# Fitting a minibinder to ribosomal RNA large subunit methyltransferase H

The binder covers an exposed strand edge, the loop that follows it, and parts of the neighbouring helices on ribosomal RNA large subunit methyltransferase H from a Bacteroidales bacterium. All structures and binding outcomes here come from computation, and none has been measured.

Target sequence: MKIRFVTVGKTVENYLVEACSEYEKRIKKYVQYEQIVLRDIKNAANLGFDQVKEQEAKMLEPYMAPSSYRIVLDEHGTEYTSVKFAEFVSKKMVSPGKDITFVIGGPYGLHPRILAMADCSLSLSKMTFSHQMVRLIFLEQLYRAFTIMRGEPYHHE

Starting binder, 88 residues: SRLEELDRRIRELRRKLRERGFEVEVYFEPDPKYGNVMTLNAKKDGTRIPAPSFSNDPVELREDAIEVMEEVLEEDEEEERRRRRRHQ

In silico complex, binder last:
């Protein structure tokens, strides 16, 4: 069983790169972990929002295979406490034969075709965060979920 | 020709990236909606970087691939510098 984390666009700020890298290193101690970073569409400034989303969708589709549980991060998705998120991830890891794929879209959001391919949606908060910060927050929450599963002293509650 | 020159540059950049530990694939395929698509996939240490370009111009597709490969190489060099500073 493997977890894939799919993002659209690279992380730009050095401090975010360092922080994300630290949590990814910790997560790799618990599970096989793969990161897919789809690069920005060239000449996107000459395209409308819908055209950019369509081209992003075409590149994301190979990573939306039904052989994995496909979870998109979306503002309208299900919100969890950290304990409930750990339970959610734990249940998916026990299911035989499936990897887990998490997807965060770019600044224009995800094309409806990608949303329709997802098995479920996850929301980190009702508040708005930059998509760069959402990556870090997600990675910290995923790491936290593993500490809860193992009963390790990181999460307090 | 211009295409041959660009293909030689792509091969050179693939070699440089492979020397730094990347697996690199570059594909050019027809696309019924966008003419042609170039897909670059670079992979190192559990990170995969797919990069697309869509155009009817084979020169533009190759120039885009080169640009991405140069960016990935620069990013890897910057990451190496960050690791060195953290350990000093």
């Amino acid at each position: 069983m493997k977890i894939r984390f799919v993002t659209v666009g690279k992380t730009v700020e050095n401090y975010l790169v360092e922080a994300c890298s630290e949590y990814e290193k910790r997560i790799k101690k618990y599970v096989q972990y793969e990161q897919i970073v789809l690069r920005d569409i060239k000449n996107a400034a000459n395209l409308g929002f819908d055209q950019v989303k369509e081209q992003e969708a075409k590149m994301l589709e190979p990573y939306m295979a039904p052989s994995s549980y496909r979870i998109v991060l979306d503002e309208h998705g299900t919100e969890y406490t950290s304990v409930k998120f750990a339970e959610f991830v734990s249940k998916k890891m026990v299911s035989p034969g499936k990897d887990i794929t998490f997807v965060i879209g770019g600044p224009y959001g995800l094309h409806p075709r990608i949303l329709a391919m997802a098995d479920c949606s996850l929301s980190l908060s009702k508040m708005t965060f930059s998509h760069q910060m959402v990556r870090l927050i997600f990675l910290e929450q995923l790491y936290r979920a593993f500490t809860i599963m193992r009963g390790e002293p990181y999460h307090h509650e | 020709s211009r295409l041959e020159e660009l293909d030689r540059r792509i091969r050179e950049l693939r070699r440089k990236l492979r020397e730094r530990g990347f697996e690199v694939e570059v594909y050019f395929e027809p696309d019924p909606k966008y003419g042609n698509v170039m897909t670059l996939n670079a992979k190192k240490d559990g990170t995969r970087i797919p990069a697309p370009s869509f155009s009817n111009d084979p020169v533009e597709l190759r120039e885009d691939a080169i640009e991405v490969m140069e960016e990935v190489l620069e990013e890897d060099e910057e990451e190496e510098r960050r690791r060195r500073r953290r350990h000093q």

The binder's third strand pairs with the target's strand edge, while its second helix lays acidic side chains against basic target residues. Each round modifies the baseline, the best design so far. Substituted residues always belong to the binder, and the partners they touch belong to the target.

## The paired strand and the long helix

Problem: Round 1 tries F54L+D64F+R82F. Phe54 packs against target Gln55, Lys58 and Met59, Asp64 rests on Lys42, and Arg82 hydrogen-bonds to Asn14 while touching Val17 and Glu18. What follows?

Solution: Predicted affinity decreases sharply, and the model cannot place the binder reliably. Phenylalanines may suit the two polar helix sites poorly, but no substitution is isolated.

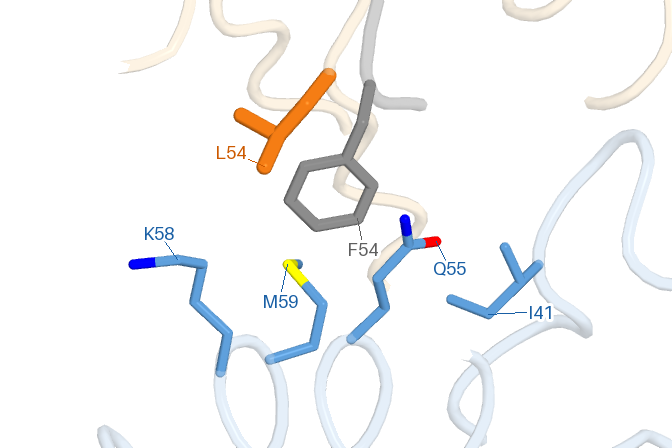
F54L, laid onto the earlier pose near Gln55, Lys58 and Met59, with the old side chain gray, the new one orange and target residues blue. Here and below, any dashes link polar atoms that lie close in one sampled model; the text goes by what most predictions agree on, which may be fewer bonds.

Problem: Round 2 is R48A+E71W+E75D. Arg48 pairs its backbone with the target strand, forms a salt bridge with Glu34 and packs on Ile36 and Tyr63. Glu71 bridges to Arg39 and Lys42, and Glu75 to Lys10 and Arg39. How does the design fare?

Solution: Predicted binding is greatly reduced, with no dependable pose. Losing a long packing side chain and an acid together may be too much.

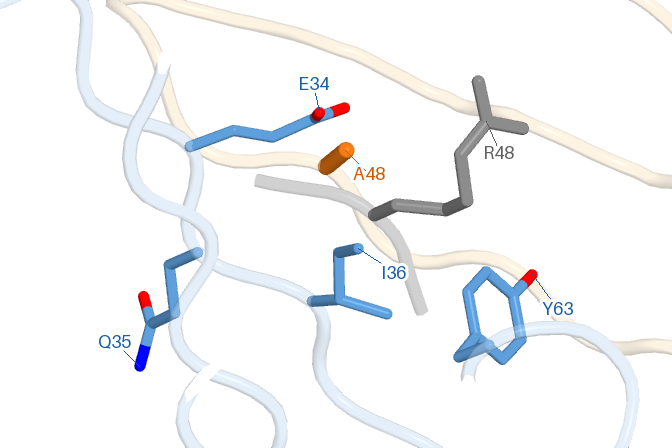
R48A beside target Glu34, Ile36 and Tyr63.

Problem: In round 3, Y34F+F54A+E67N alters Tyr34, which lies against target Gln55 and Lys58, along with its packing neighbour Phe54 and Glu67, a salt-bridge partner of Lys42. Which way does the prediction move?

Solution: Predicted affinity decreases. Phe34 touches target Glu54 instead, while Ala54 and Asn67 hold no lasting contact. Lost packing and lost charge pairing could both contribute.

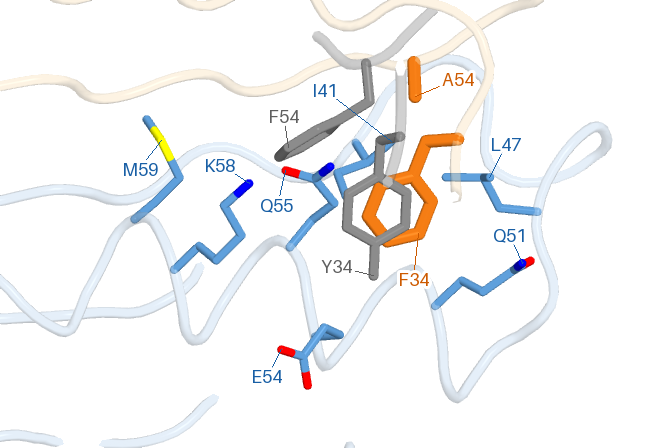
Y34F+F54A near target Glu54, Gln55, Lys58 and Met59.

Problem: Round 4 makes D64A alone, trimming the aspartate that rests on target Lys42. Does it matter?

Solution: Predicted binding is heavily reduced, and no reliable pose emerges. This baseline may depend on an acid near Lys42, although that contact hardly explains so large an effect.

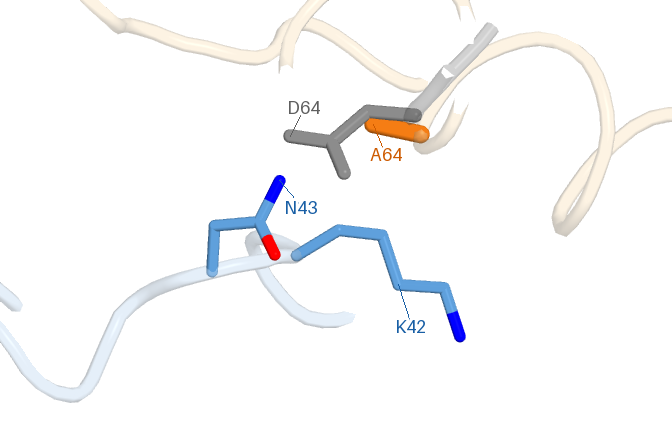
D64A beside target Lys42 and Asn43.

## The binder's loops and their surroundings

Problem: Round 5 combines K33F+V72I+E79A. Lys33 forms a salt bridge with target Glu54, while Val72 and Glu79 only brush Arg39 and Val17, respectively. What do more hydrophobic side chains do here?

Solution: Predicted affinity decreases. Phe33 grazes Lys58, Ile72 remains marginal and Ala79 makes no stable contact. Binder Asp31 also loses its bridge to target Lys58, so charge pairs seem to be traded for little packing.

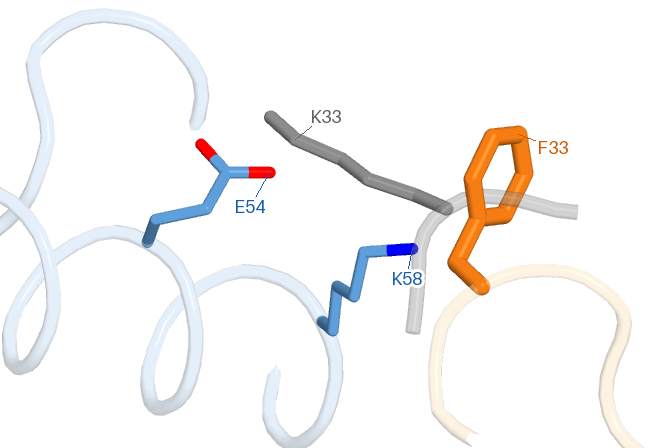
K33F near target Glu54 and Lys58.

Problem: Round 6 tests T39D+D45K+E67L. Thr39 lightly touches target Met59, Asp45 has a backbone hydrogen bond to Lys28, and Glu67 pairs with Lys42. What is the effect?

Solution: The model predicts a large decrease in affinity and finds no trustworthy pose. Each change is plausibly unfavourable: a charge beside methionine, a lysine near lysine, and a salt bridge removed.

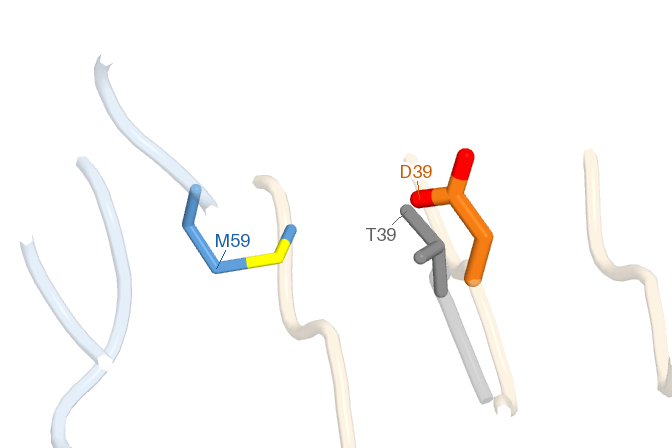
T39D, laid onto the earlier pose beside target Met59.

Problem: Round 7, G46L, adds a side chain to a loop glycine whose backbone bonds to that of target Gln35. What happens?

Solution: Predicted binding is reduced. Leu46 keeps the backbone bond and reaches Glu24, Lys28 and Tyr33, but the pose shifts, and binder Asp31 and Tyr34 lose their hold on the target helix carrying Lys58. The new packing apparently costs more than it brings.

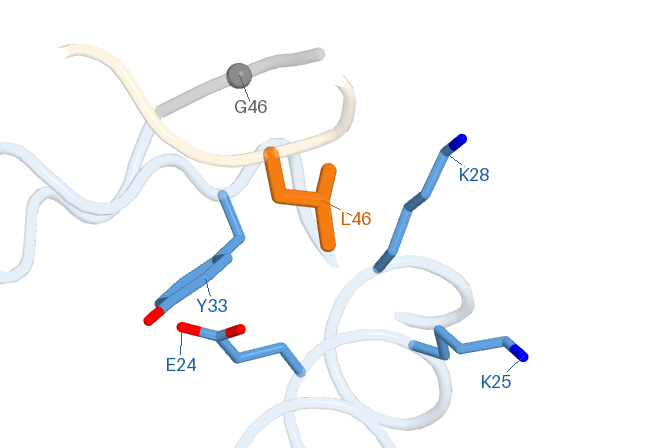
G46L among target Glu24, Lys25, Lys28 and Tyr33.

## The strand edge and its basic neighbours

Problem: Round 8 introduces P50L+P52Q+R83E. Pro50 packs on target Ile36, Val37, Leu38 and Tyr63, with a backbone bond to Arg39. Pro52 touches Leu38 and Met59, and Arg83 has no regular partner. How does the prediction respond?

Solution: Predicted affinity increases, and this becomes the baseline. Leu50 bonds to the backbones of Val37 and Arg39 and packs on Leu38, Met59 and Tyr63. Gln52 adds a backbone bond to Lys42, while Glu83 finds no partner. Proline lacks a backbone NH, so replacing it probably extends strand pairing, though the three changes are not separated.

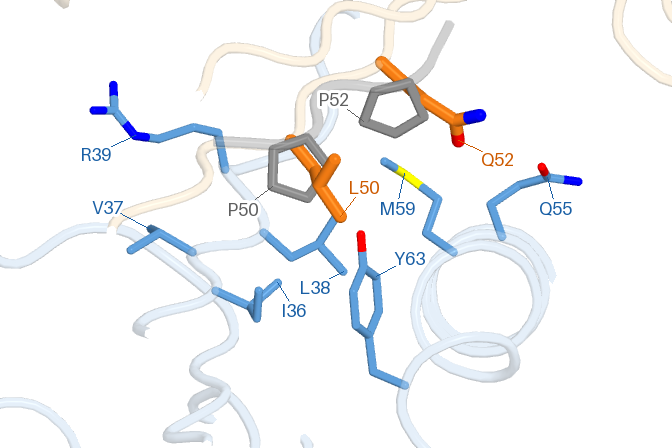
P50L+P52Q along target Ile36 to Arg39, Met59 and Tyr63.

Problem: Round 9 applies D64A to this baseline, where Asp64 touches target Lys42 and hydrogen-bonds to Asn43. What should we expect?

Solution: Predicted binding is essentially unchanged, and the baseline stays. Ala64 still touches Lys42, and binder Glu67 now packs there too. The contrast with round 4 suggests that better strand pairing makes this aspartate dispensable.

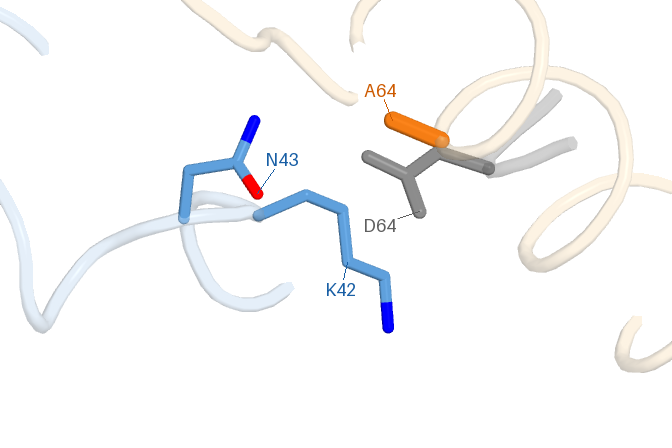
D64A near target Lys42 and Asn43.

Problem: Round 10 is I49L+E71Q+R86N. Ile49 packs on target Arg39, Glu71 bridges to Lys10 and Arg39, and Arg86 pairs with Glu22 while sitting close to the like-charged Lys25. Where does this lead?

Solution: Predicted affinity decreases. Leu49 moves to Val37, Gln71 keeps only a hydrogen bond to Arg39, and Asn86 disengages. Weaker charge pairing may be responsible, along with the loss of binder Gln52's backbone bond to target Lys42.

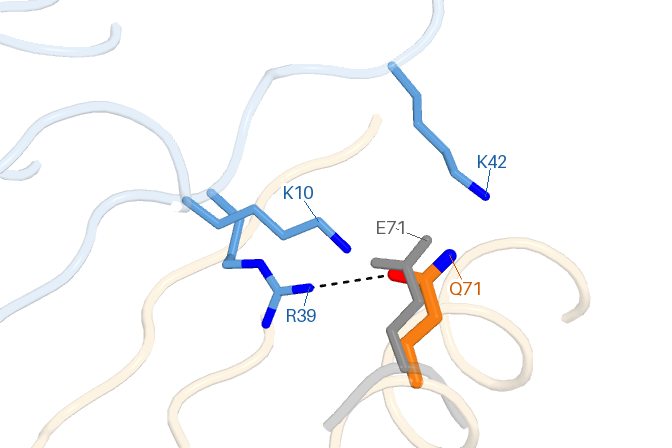
E71Q near target Lys10, Arg39 and Lys42.

Problem: Round 11 makes R48F+D64P+E78D. Arg48 pairs with the target strand, packs on Ile36 and Tyr63, and hydrogen-bonds to Tyr63. Asp64 meets Lys42 and Asn43, while Glu78 has no stable partner. What results?

Solution: Predicted binding is strongly reduced. Phe48 keeps the pairing and packing but not the bond to Tyr63, Pro64 still touches Lys42, and Asp78 stays unengaged. Since this baseline tolerates alanine at 64, helix distortion by proline is a reasonable, unproven suspect.

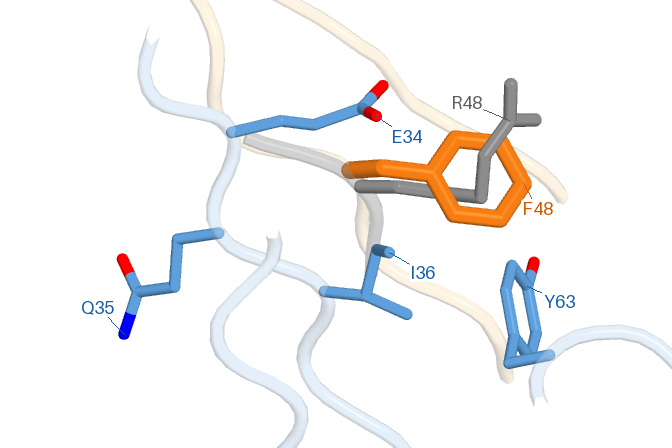
R48F beside target Gln35, Ile36 and Tyr63.

## Around the target's Ile41 and Asn43

Problem: Round 12 tries F54M. Phe54 now packs on target Ile41, Leu47 and Gln55, with a backbone bond to Asn43. How does a flexible chain compare with the ring?

Solution: Predicted affinity increases, and Met54 is carried forward. It retains Ile41 and Gln55, while binder Gln52 gains packing on target Ile41 and a hydrogen bond to the Gln55 backbone. The slimmer side chain may let its neighbour settle closer.

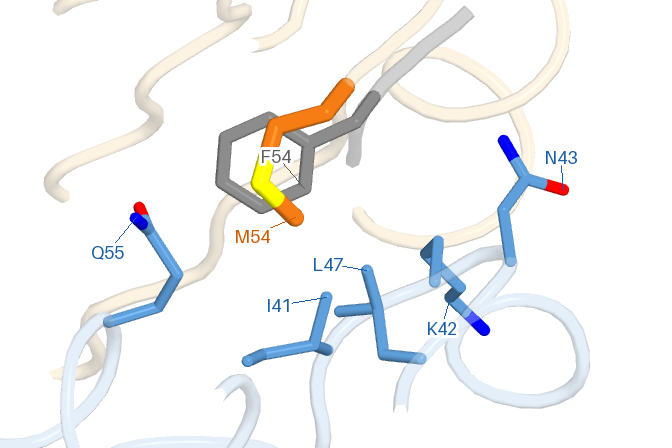
F54M near target Ile41, Asn43, Leu47 and Gln55.

Problem: Round 13 brings Y27E+M54L+E60R. Tyr27 has no lasting target contact, Met54 lies on Ile41 and Gln55, and Glu60 hydrogen-bonds to Asn43. What is the outcome?

Solution: Predicted binding is improved, and all three substitutions enter the baseline. Leu54 keeps the same partners, Arg60 both bonds to and packs on Asn43, and Glu27 remains unengaged. The extra packing may help, but credit cannot be assigned. Leu54 also featured in round 1, so that result does not rule out leucine here.

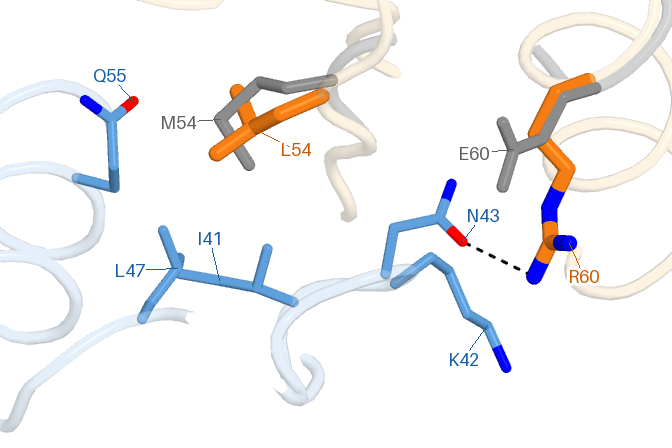
M54L+E60R near target Ile41, Asn43 and Gln55.

Problem: Round 14 tests L50W+Q52F+V72E. Leu50 packs on target Ile36, Leu38 and Tyr63. Gln52 touches Ile41, Gln55 and Met59 and bonds to the Gln55 backbone. Both pair with the target backbone, and Val72 skims Arg39. How do these replacements fare?

Solution: Predicted affinity decreases steeply. Backbone pairing survives, Trp50 hydrogen-bonds to Tyr63, Phe52 reaches Glu56 and Glu72 bridges to Arg39. However, the bond to Gln55 disappears, as does binder Arg48's packing on target Tyr63. The rings may crowd the site, though the contacts alone do not explain the size of the drop.

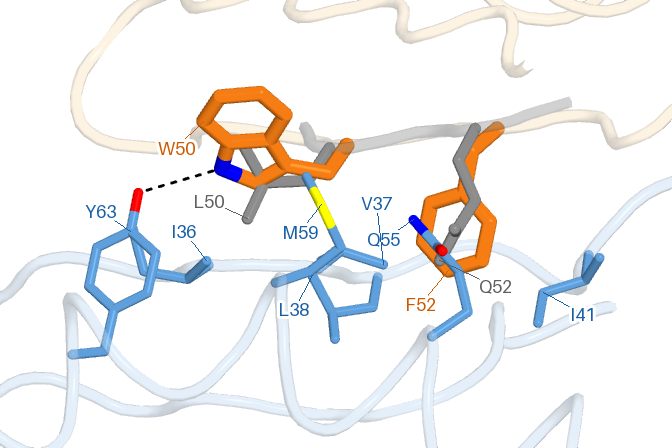
L50W+Q52F near target Leu38, Ile41, Met59 and Tyr63.

Problem: Round 15, S53K, replaces a serine that rests on target Lys42 and hydrogen-bonds to Asn43. What does lysine do?

Solution: Predicted binding is much reduced. Lys53 touches Asp40 in place of both partners, and binder Gln52 loses target Ile41. A long positive side chain probably fits poorly beside Lys42.

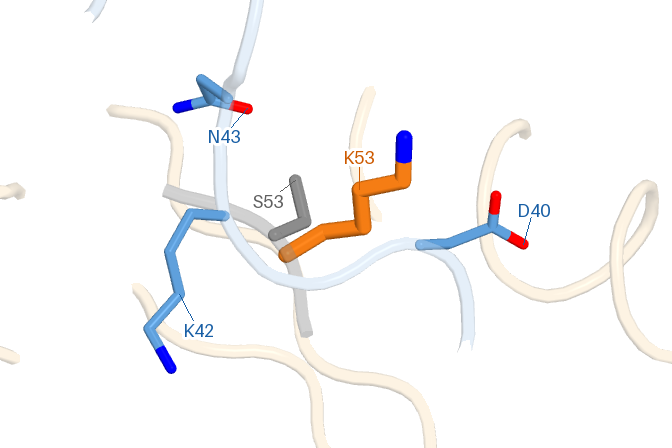
S53K beside target Asp40, Lys42 and Asn43.

## The flanks of the interface

Problem: Round 16 makes E83R, reversing the charge of a glutamate that now bridges to target Lys25. What changes?

Solution: Predicted affinity stays about level, so Glu83 remains. Arg83 has no persistent contact, which suggests that this outlying salt bridge contributes little.

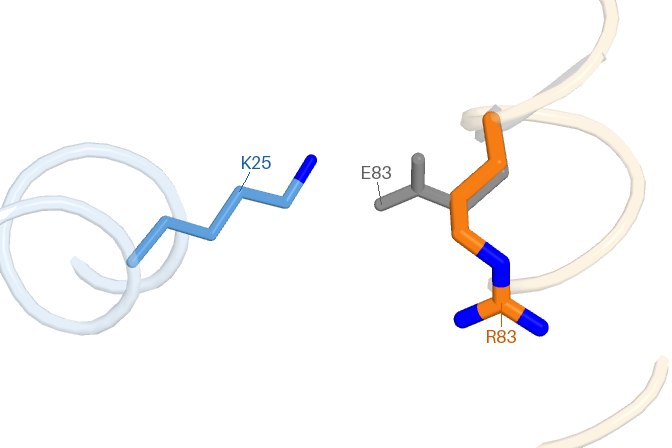
E83R near target Lys25.

Problem: Round 17 is T39L+R48L+E75D. Thr39 packs on target Met59, strand-paired Arg48 lies on Ile36 and Tyr63, and Glu75 bridges to Lys10 and Arg39. How does this set compare?

Solution: Predicted binding is effectively unchanged, and the baseline is kept. Each replacement preserves those contacts. Here position 48 seems to need packing more than charge, and the shorter acid at 75 still reaches its partners.

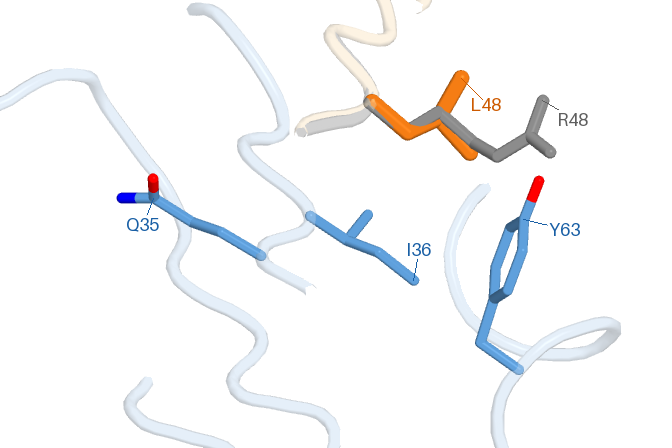
R48L beside target Gln35, Ile36 and Tyr63.

Problem: Round 18 combines Y34F+E67R+E75V. Tyr34 packs on target Leu47 and Gln55 and hydrogen-bonds to Gln51. Glu67 pairs with Lys42, and Glu75 with Lys10 and Arg39. What does the model predict?

Solution: A large decrease in affinity. Phe34 only grazes Gln55, Arg67 and Val75 disengage, and binder Glu71 loses target Lys42. Stripping acids from a basic patch is a likely contributor, as is the missing hydroxyl.

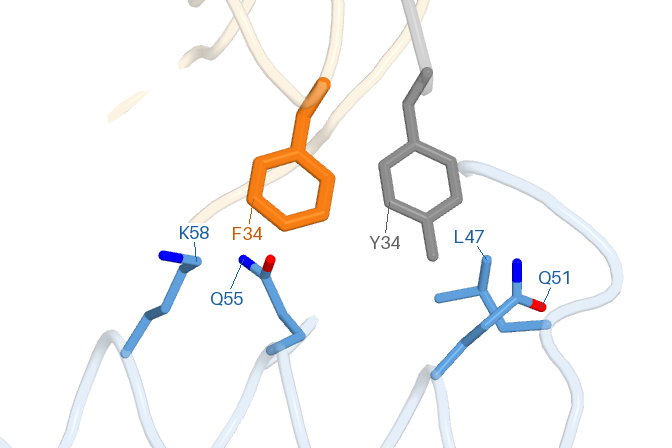
Y34F near target Leu47, Gln51 and Gln55.

## What this target wants

The best design is the round 13 baseline, which carries Y27E+P50L+P52Q+F54L+E60R+R83E. Its predicted binding is greatly improved over the start, and its interface is modelled with confidence.

Final binder: SRLEELDRRIRELRRKLRERGFEVEVEFEPDPKYGNVMTLNAKKDGTRILAQSLSNDPVRLREDAIEVMEEVLEEDEEEERRERRRHQ

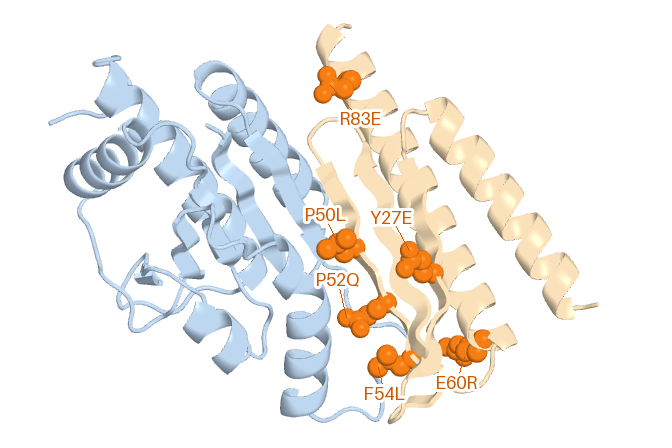
The final complex, with the target pale blue, the binder pale orange and side chains that differ from the start as orange spheres.

The predictions favor a binder whose backbone at 46, 48, 50 and 52 pairs with the target from Gln35 to Lys42. Along that stretch they favor glycine at 46, arginine or leucine at 48 over target Ile36 and Tyr63, leucine at 50, and glutamine at 52. A small polar serine suits 53, and methionine or leucine at 54 covers target Ile41 and Gln55.

Around this core, the favored designs keep binder Tyr34 against target Gln51 and Gln55, Arg60 against Asn43, and acids at 67, 71 and 75 facing target Lys10, Arg39 and Lys42. Binder position 83 tolerates either charge.

The predictions disfavor leucine at 46 and lysine at 53. With less certainty, because these come from combined substitutions, they also argue against prolines in the paired strand or at 64, large rings at 50 and 52, and removing the acids that face the basic patch.